# Fitting a helical minibinder to a plant riboflavin kinase

A protein surface that mixes greasy patches with charged side chains poses an awkward chemical problem. A binder must cover the nonpolar parts while giving any polar group it buries a partner as good as the water it displaced. The site here, on a riboflavin kinase from the Asteraceae, was such a surface, and the binder was a 79-residue miniprotein that met it with two helices.

The target sequence, possibly one domain of the enzyme: MAGRRISAVIFDLDGTLLNTEQVTKDLLKEFLVGYGKVVDMEKENKRMGMIHHQSAIAIVKDYDLPITPQQYSQSIMPMYHERWLQAKPLPGVNRLMKHLQKHGIPFALASNSVKKNVLVKVSSQEGWGESFSVILGSDEVKSGKPSPDLFLEAASRMGVDASSCLVIEDSLVGIKAGKAANMQVVAVPSIQTESDEYSIADYVIHSFLDFQPQIWGLPLFDDWVMKALPIDPIRFKGSYKNGFLEEISDNDASDIPGQAWGVYFGWVDFDSPDRFKIVVSIRWDCSSGSFRRNIACFINGSNEQICDQQIEVALVGYIRGFQTMQNPLTDAQILDDDKSIAEACLDSAAYSYHRCSPAKL

The starting binder: DFYEEFARRLLSLIRLFRFVFRQKPRHQADRGNGGTLSDETLAKLLEDFAFLLAVFLRRWARKYREYRRSNGRRRRRRR

In silico complex, binder last:
Amino acid sequence: MAGRRISAVIFDLDGTLLNTEQVTKDLLKEFLVGYGKVVDMEKENKRMGMIHHQSAIAIVKDYDLPITPQQYSQSIMPMYHERWLQAKPLPGVNRLMKHLQKHGIPFALASNSVKKNVLVKVSSQEGWGESFSVILGSDEVKSGKPSPDLFLEAASRMGVDASSCLVIEDSLVGIKAGKAANMQVVAVPSIQTESDEYSIADYVIHSFLDFQPQIWGLPLFDDWVMKALPIDPIRFKGSYKNGFLEEISDNDASDIPGQAWGVYFGWVDFDSPDRFKIVVSIRWDCSSGSFRRNIACFINGSNEQICDQQIEVALVGYIRGFQTMQNPLTDAQILDDDKSIAEACLDSAAYSYHRCSPAKL
Amino acid sequence: DFYEEFARRLLSLIRLFRFVFRQKPRHQADRGNGGTLSDETLAKLLEDFAFLLAVFLRRWARKYREYRRSNGRRRRRRR
Repeated sequence: MAGRRISAVIFDLDGTLLNTEQVTKDLLKEFLVGYGKVVDMEKENKRMGMIHHQSAIAIVKDYDLPITPQQYSQSIMPMYHERWLQAKPLPGVNRLMKHLQKHGIPFALASNSVKKNVLVKVSSQEGWGESFSVILGSDEVKSGKPSPDLFLEAASRMGVDASSCLVIEDSLVGIKAGKAANMQVVAVPSIQTESDEYSIADYVIHSFLDFQPQIWGLPLFDDWVMKALPIDPIRFKGSYKNGFLEEISDNDASDIPGQAWGVYFGWVDFDSPDRFKIVVSIRWDCSSGSFRRNIACFINGSNEQICDQQIEVALVGYIRGFQTMQNPLTDAQILDDDKSIAEACLDSAAYSYHRCSPAKL
Repeated sequence: DFYEEFARRLLSLIRLFRFVFRQKPRHQADRGNGGTLSDETLAKLLEDFAFLLAVFLRRWARKYREYRRSNGRRRRRRR
């Protein structure tokens, strides 16, 4: 598999380019509040795998809603559309797309969503519509994933051989579709697990920031500055205690994407002119279930001054990923070299950060 | 600036639709006379655009109500 020359890339959308599933995660809970009902996870688990129509019937019945399944669907679908417009690109997605575009490597989007919903999701991202050579929804082929039809159609419309295509996917269903299309597949799993079920893919990464174009014969990146990579800021609220940084979210949706993986650096913002420099190691611990473990260290200032306080974090740079899921403790540690790189970068114009939030009242 | 952002985003939406609309037909069923889109394919594209525009306008109507409330609070505080 190493040694095939890739001439085109085909992206999945949901959970690969955009965090669309994350932003809709608690939508039913929010909907049920309007009817005085509380979501019951046992009922929700029973509906896993149902198509929307079957799910609507079950929801109306299970929660004793005073509406028909059709009325449920008409009420909830605008909420889905609104949430999809709030989706954000996963870390490194825009960087990779710009890189491919700069080097004349065509890329397509192929989704199990119907075309009109794909267009809603793409419309939230300025410039994406013109960047793809092809945008496909599931209603434009005979069979959706895991059938190869979507990926084969994308290759055909781009005028390239299937064997020269690289599929990038977050899900087993999509990985199987790419292999069935006789394409090379990079997995970027949205579900972090120790299972080797993703081994059917030709390569597995946990963040697009770790994508290595040279493996595929693609042009090298040249955008690292001072031993780190500038990134679009990742902003979140957290609580810091004893070297650990726990994310605080207003609604069960995380502001840190699932494919945020590795050692980052940035700023901690307070309601004061003083700013603190922080290094954050973001890693999933899969040994007792999948949960995020963030280790953090302040470079300048006392950790005791910030301990047990709610802080606002803006990550603006990336230093390195981790080698394996199998050795989380040693790879997750923040090194002295990480701190040195972060401090130098944060003192430079290359990693400057301007607050994007409105001024507080 | 609100109206400028609305206009910019609307133009971005029109560019997306123009891109989708200008894609050449790939199947016989999608083709009309003279190599243009069939009536059925064109109708579907127009329906998809109408749908996309409705979603866009609904979001921006909500943004406008939020914008108006924020401006109202700022004017009252200045008094």

All structures and binding outcomes here came from calculation, not experiment. A script chose the mutations, and each variant was built on and compared with the best design so far, called the reference. Mutated positions always belong to the binder.

## R65P

R65, in the binder's second helix, had no lasting contact with the target. Proline there was predicted to be strongly deleterious, and the variant could not be placed on the target with confidence. Proline lacks the backbone NH that helical hydrogen bonding uses, so it may have distorted the helix locally.

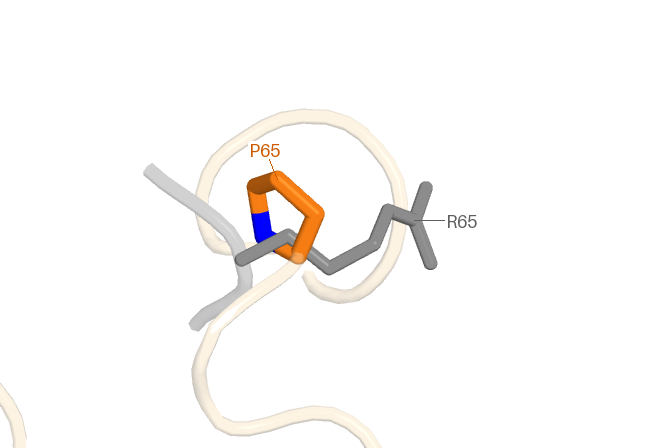
R65P, with no target residue near enough to draw; close-ups show the old side chain in gray, the new one in orange and target residues in blue. Throughout, dashed lines are the polar contacts of just the one model drawn; some don't hold up in repeat predictions, and the text doesn't count them.

## L16M + R26H

L16, in the first helix, lay against the target's L119, V122, S123 and G129. The loop residue R26 rested on the target's R157, pairing two positive charges. The double mutation was predicted to be neutral and was not kept.

Methionine, similarly nonpolar, covered the same patch, and histidine stayed against R157 without the like-charge pairing. The binder's F19 shifted from the target's G129 and I135 toward E130, while its Q23 hydrogen-bonded to the backbone of S133.

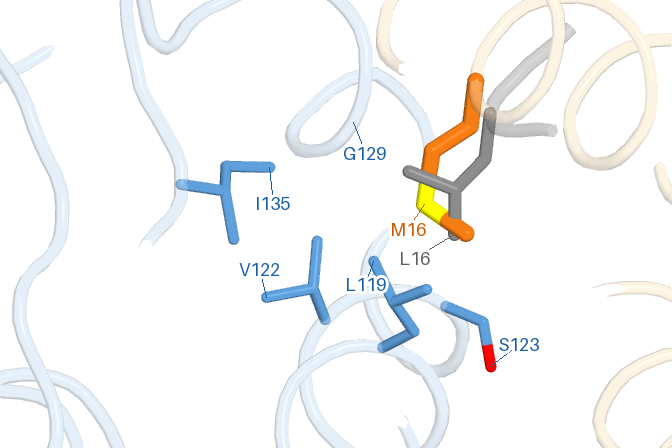
L16M beside the target's L119, V122, S123, G129 and I135.

## S12N

S12, in the first helix, only grazed the target's E126 and G127. Asparagine was computed to be favorable, and this variant became the reference.

N12 hydrogen-bonded to the target backbone at S123 and G127 and settled against E126. Its amide extends farther than serine's hydroxyl, which probably let it reach those backbone groups.

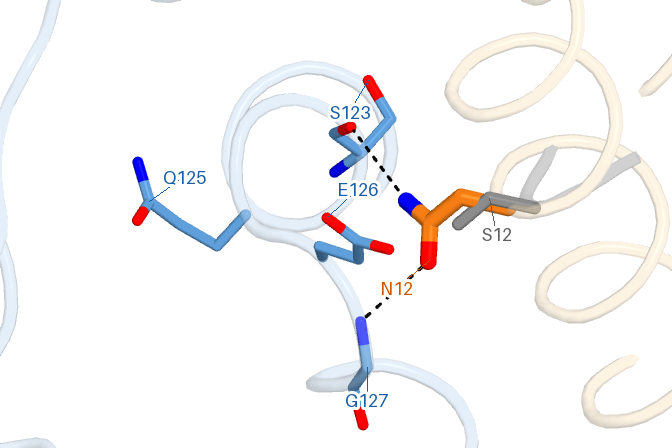
S12N beside the target's S123, Q125, E126 and G127.

## N12F

The next mutation put phenylalanine in place of that asparagine, with its bonds to the target's S123 and G127. It came out behind in the prediction, so N12 stayed.

The ring still lay on E126 but could not replace the hydrogen bonds. The binder's R8, R15 and V20 also lost, respectively, packing on E126, a salt bridge to E130 and contact with L119. This spot apparently called for polar complementarity more than bulk.

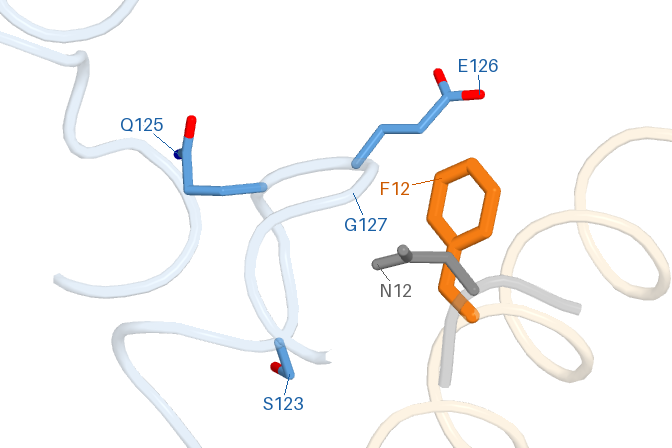
N12F with the target's S123, Q125, E126 and G127.

## R58A + R62P

In the second helix, R58 brushed the target's P78 and R62 formed a salt bridge with its E82. The variant was about level by the score and was set aside.

Neither new residue held a contact, suggesting that the salt bridge contributed little, as is common for exposed ion pairs. The contacts did not explain why proline was tolerated here but not at position 65.

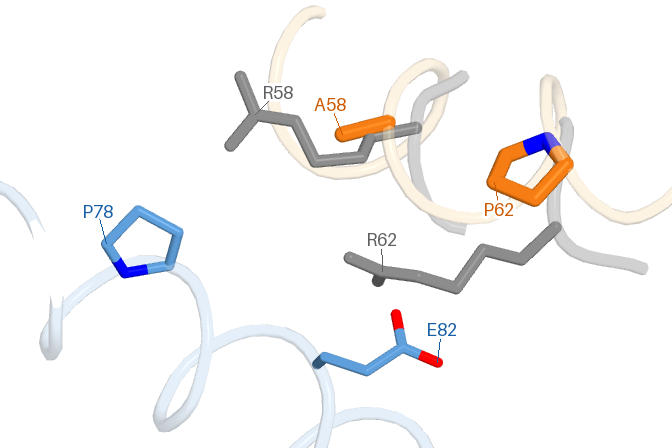
R58A and R62P near the target's P78 and E82.

## L52A + R62I

L52, in the second helix, sat on the target's L119 and V120, while R62 paired with E82. Replacing both was predicted to be neutral, leaving the reference unchanged.

A52 only skimmed V120, and I62 hardly reached E82. The binder gained contacts from L16 to the target's G129 and from D48 to its K116, which may have offset the lost packing.

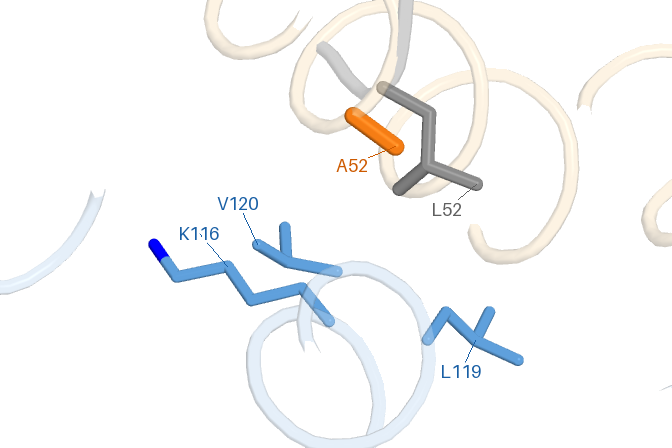
L52A facing the target's K116, L119 and V120.

## F51R + R62Y

The ring of F51 nestled among the target's H81, K116 and V120, and R62 again gave up its pairing with E82. This variant was far inferior by the score, with no reliable binding arrangement.

Since position 62 had accepted other replacements, F51R was the likelier cause, though it was not tested alone. It would trade a nonpolar ring for a positive charge beside K116.

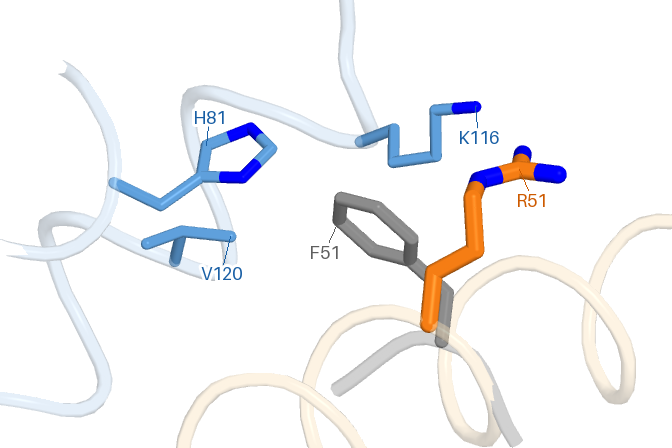
F51R, overlaid on the reference pose, with the target's H81, K116 and V120.

## L13M + R62H

L13, in the first helix, made only glancing contact with the target's S123, while R62 bridged to E82. These mutations made no appreciable difference in the prediction and were not retained.

M13 had no steady partner and H62 stayed at the fringe of E82. The binder's N12 gained a bond to the backbone of Q125 and its R59 met Q86, while its V20 left L119. Both mutated positions looked peripheral.

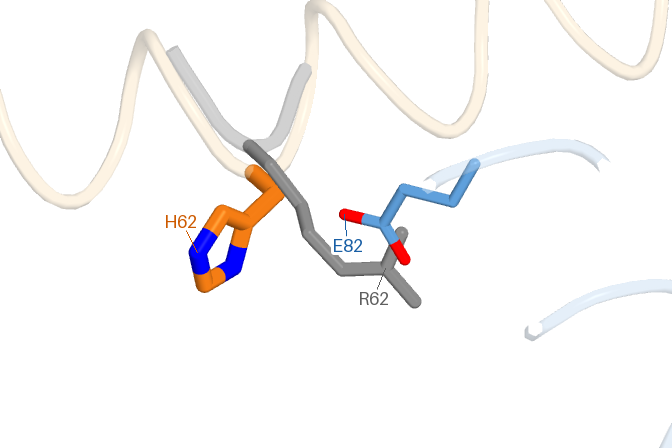
R62H next to the target's E82.

## L52D + R62I

Here aspartate replaced the leucine covering the target's L119 and V120, and isoleucine replaced the arginine paired with E82. The combination was expected to hurt badly, and it yielded no trustworthy model of the complex.

It differed from the neutral L52A + R62I only at position 52, which singled out the aspartate. Pressing a carboxylate onto leucine and valine would probably strip away its water and offer nothing in return.

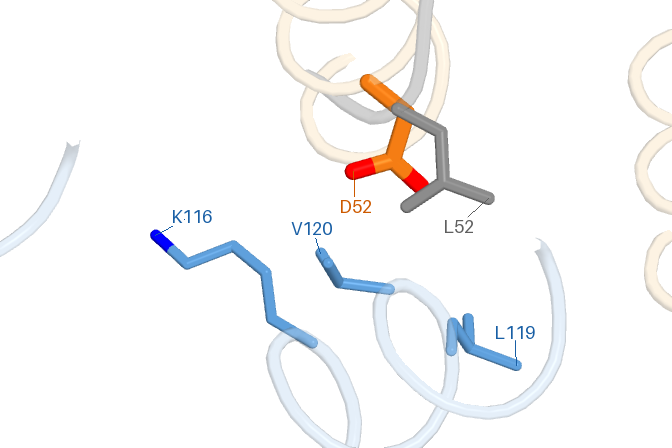
L52D, overlaid on the reference pose, facing the target's K116, L119 and V120.

## N12D

Aspartate closely matches the shape of N12, which bonded to the target backbone at S123 and G127. The swap was computed to be neutral, and asparagine remained.

D12 kept the G127 bond and the contact with E126. The S123 bond was lost, but the binder's R9 formed one there and also leaned on E126, perhaps compensating. Elsewhere, its L16 replaced F19 on G129 and its V55 left H81. A compact hydrogen-bonding group seemed to be what position 12 needed.

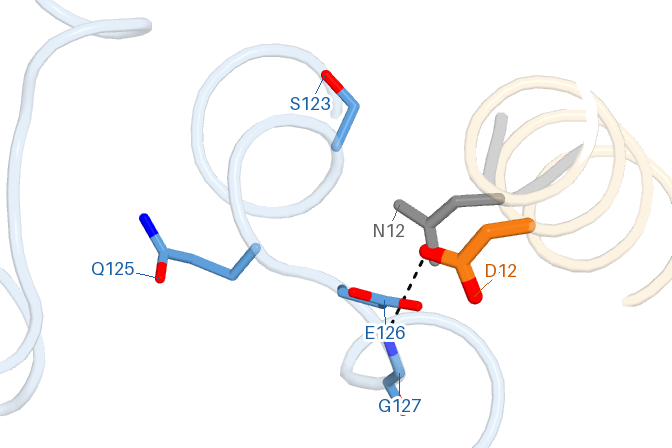
N12D with the target's S123, Q125, E126 and G127.

## R15Q + V20P

In the first helix, R15 made a salt bridge with the target's E130 and V20 touched its L119. The variant came out far behind in the prediction, without a dependable position on the target.

Proline may have disrupted a helix that carried much of the interface, and glutamine could not preserve the ion pair. Their effects could not be separated.

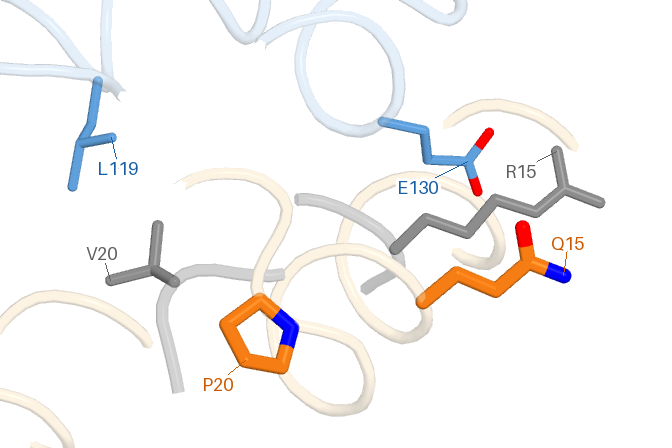
R15Q and V20P, overlaid on the reference pose, with the target's L119 and E130.

## L52A + R58L

Alanine again replaced L52 over the target's L119 and V120, now with leucine replacing R58 at the edge of P78. This pairing was computed to be highly unfavorable, and no convincing complex emerged.

Both L52A and a different change at position 58 had appeared in neutral variants. Perhaps trimming L52 left little margin for other changes, but the contacts offered no clear explanation.

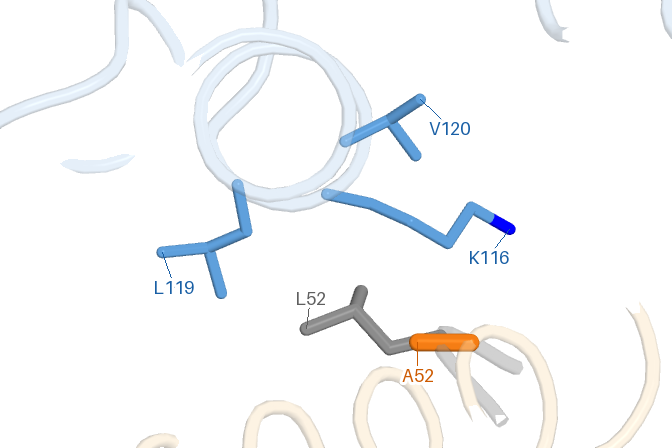
L52A, overlaid on the reference pose, with the target's K116, L119 and V120.

## D30R + R59A

The loop residue D30 had no regular target partner, whereas R59, in the second helix, formed a salt bridge with the target's E82 and lay on L85. The variant was superior by the score and became the reference, carrying both mutations forward.

R30 also stayed clear of the target, and A59 only brushed E82 and L85. The binder's N12 gained a bond to the backbone of Q125, while its V55 left L85. A slight reseating may have helped, but these contacts did not clearly account for the gain or identify the mutation responsible.

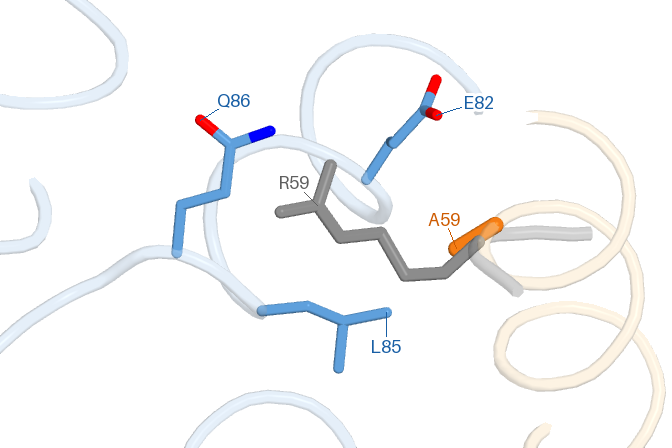
R59A near the target's E82, L85 and Q86.

## F19A + K24E

F19, in the first helix, spread across the target's G129, F132, S133 and I135, while the loop residue K24 just reached its R157. Together, the mutations were predicted to be beneficial, and both entered the reference.

A19 touched only G129. The binder's Q23 now lay on S133 and hydrogen-bonded to the backbone of F132 and I135, although its N12 lost the Q125 bond. E24 formed a salt bridge with the target's K115, despite the nearby negative charge of E140. Removing the ring plausibly made room for Q23, but the new ion pair could also explain the gain.

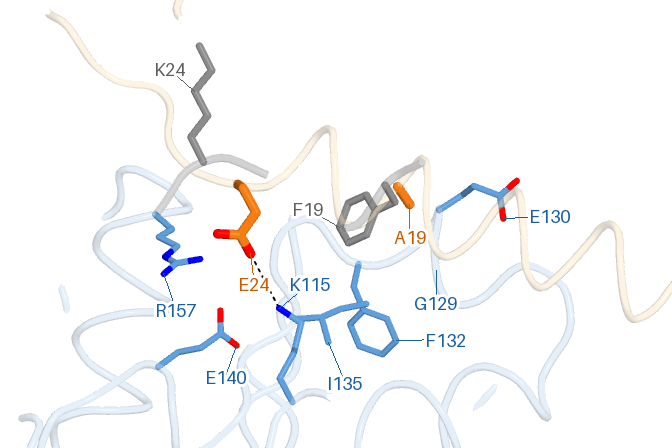
F19A and K24E with the target's K115, G129, E130, F132, I135, E140 and R157.

## The best design

The best design combined S12N, F19A, K24E, D30R and R59A. It was far superior to the start by the score, with a confidently predicted interface.

Its sequence: DFYEEFARRLLNLIRLFRAVFRQEPRHQARRGNGGTLSDETLAKLLEDFAFLLAVFLRAWARKYREYRRSNGRRRRRRR

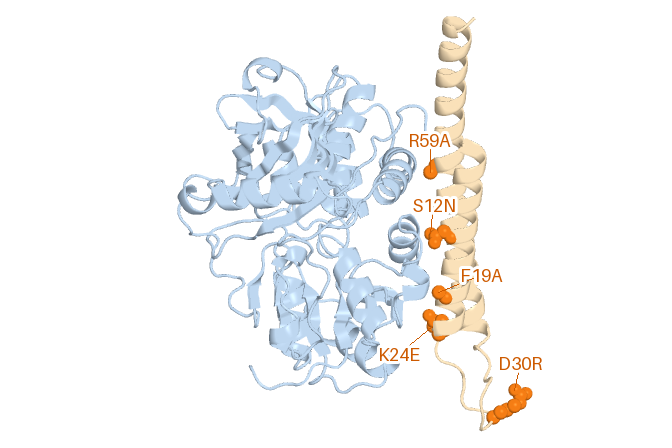
The final complex, with the target in pale blue, the binder in pale orange and the mutated side chains as orange spheres.

## What this target wants

The predictions favored a nonpolar center: binder L16 on the target's L119, V122 and S123, with F51, L52 and V55 gathered around its V120. Methionine appeared acceptable at position 16, while alanine at 52 was unreliable.

Beside that center, they favored polar side chains that reach the target's backbone: asparagine or aspartate at binder position 12, and Q23 along G129 to I135. A small residue at 19 and glutamate at 24, facing the target's K115, were favored as a pair. The binder's R8 and K44 kept salt bridges to E126 and D139, though neither was tested, while those from positions 59 and 62 to E82 looked dispensable.

The predictions argued against a bulky ring at 12, a negative charge at 52 and proline at 65. Less certainly, because other mutations came with them, they also discouraged arginine at 51, leucine at 58, glutamine at 15 and proline at 20.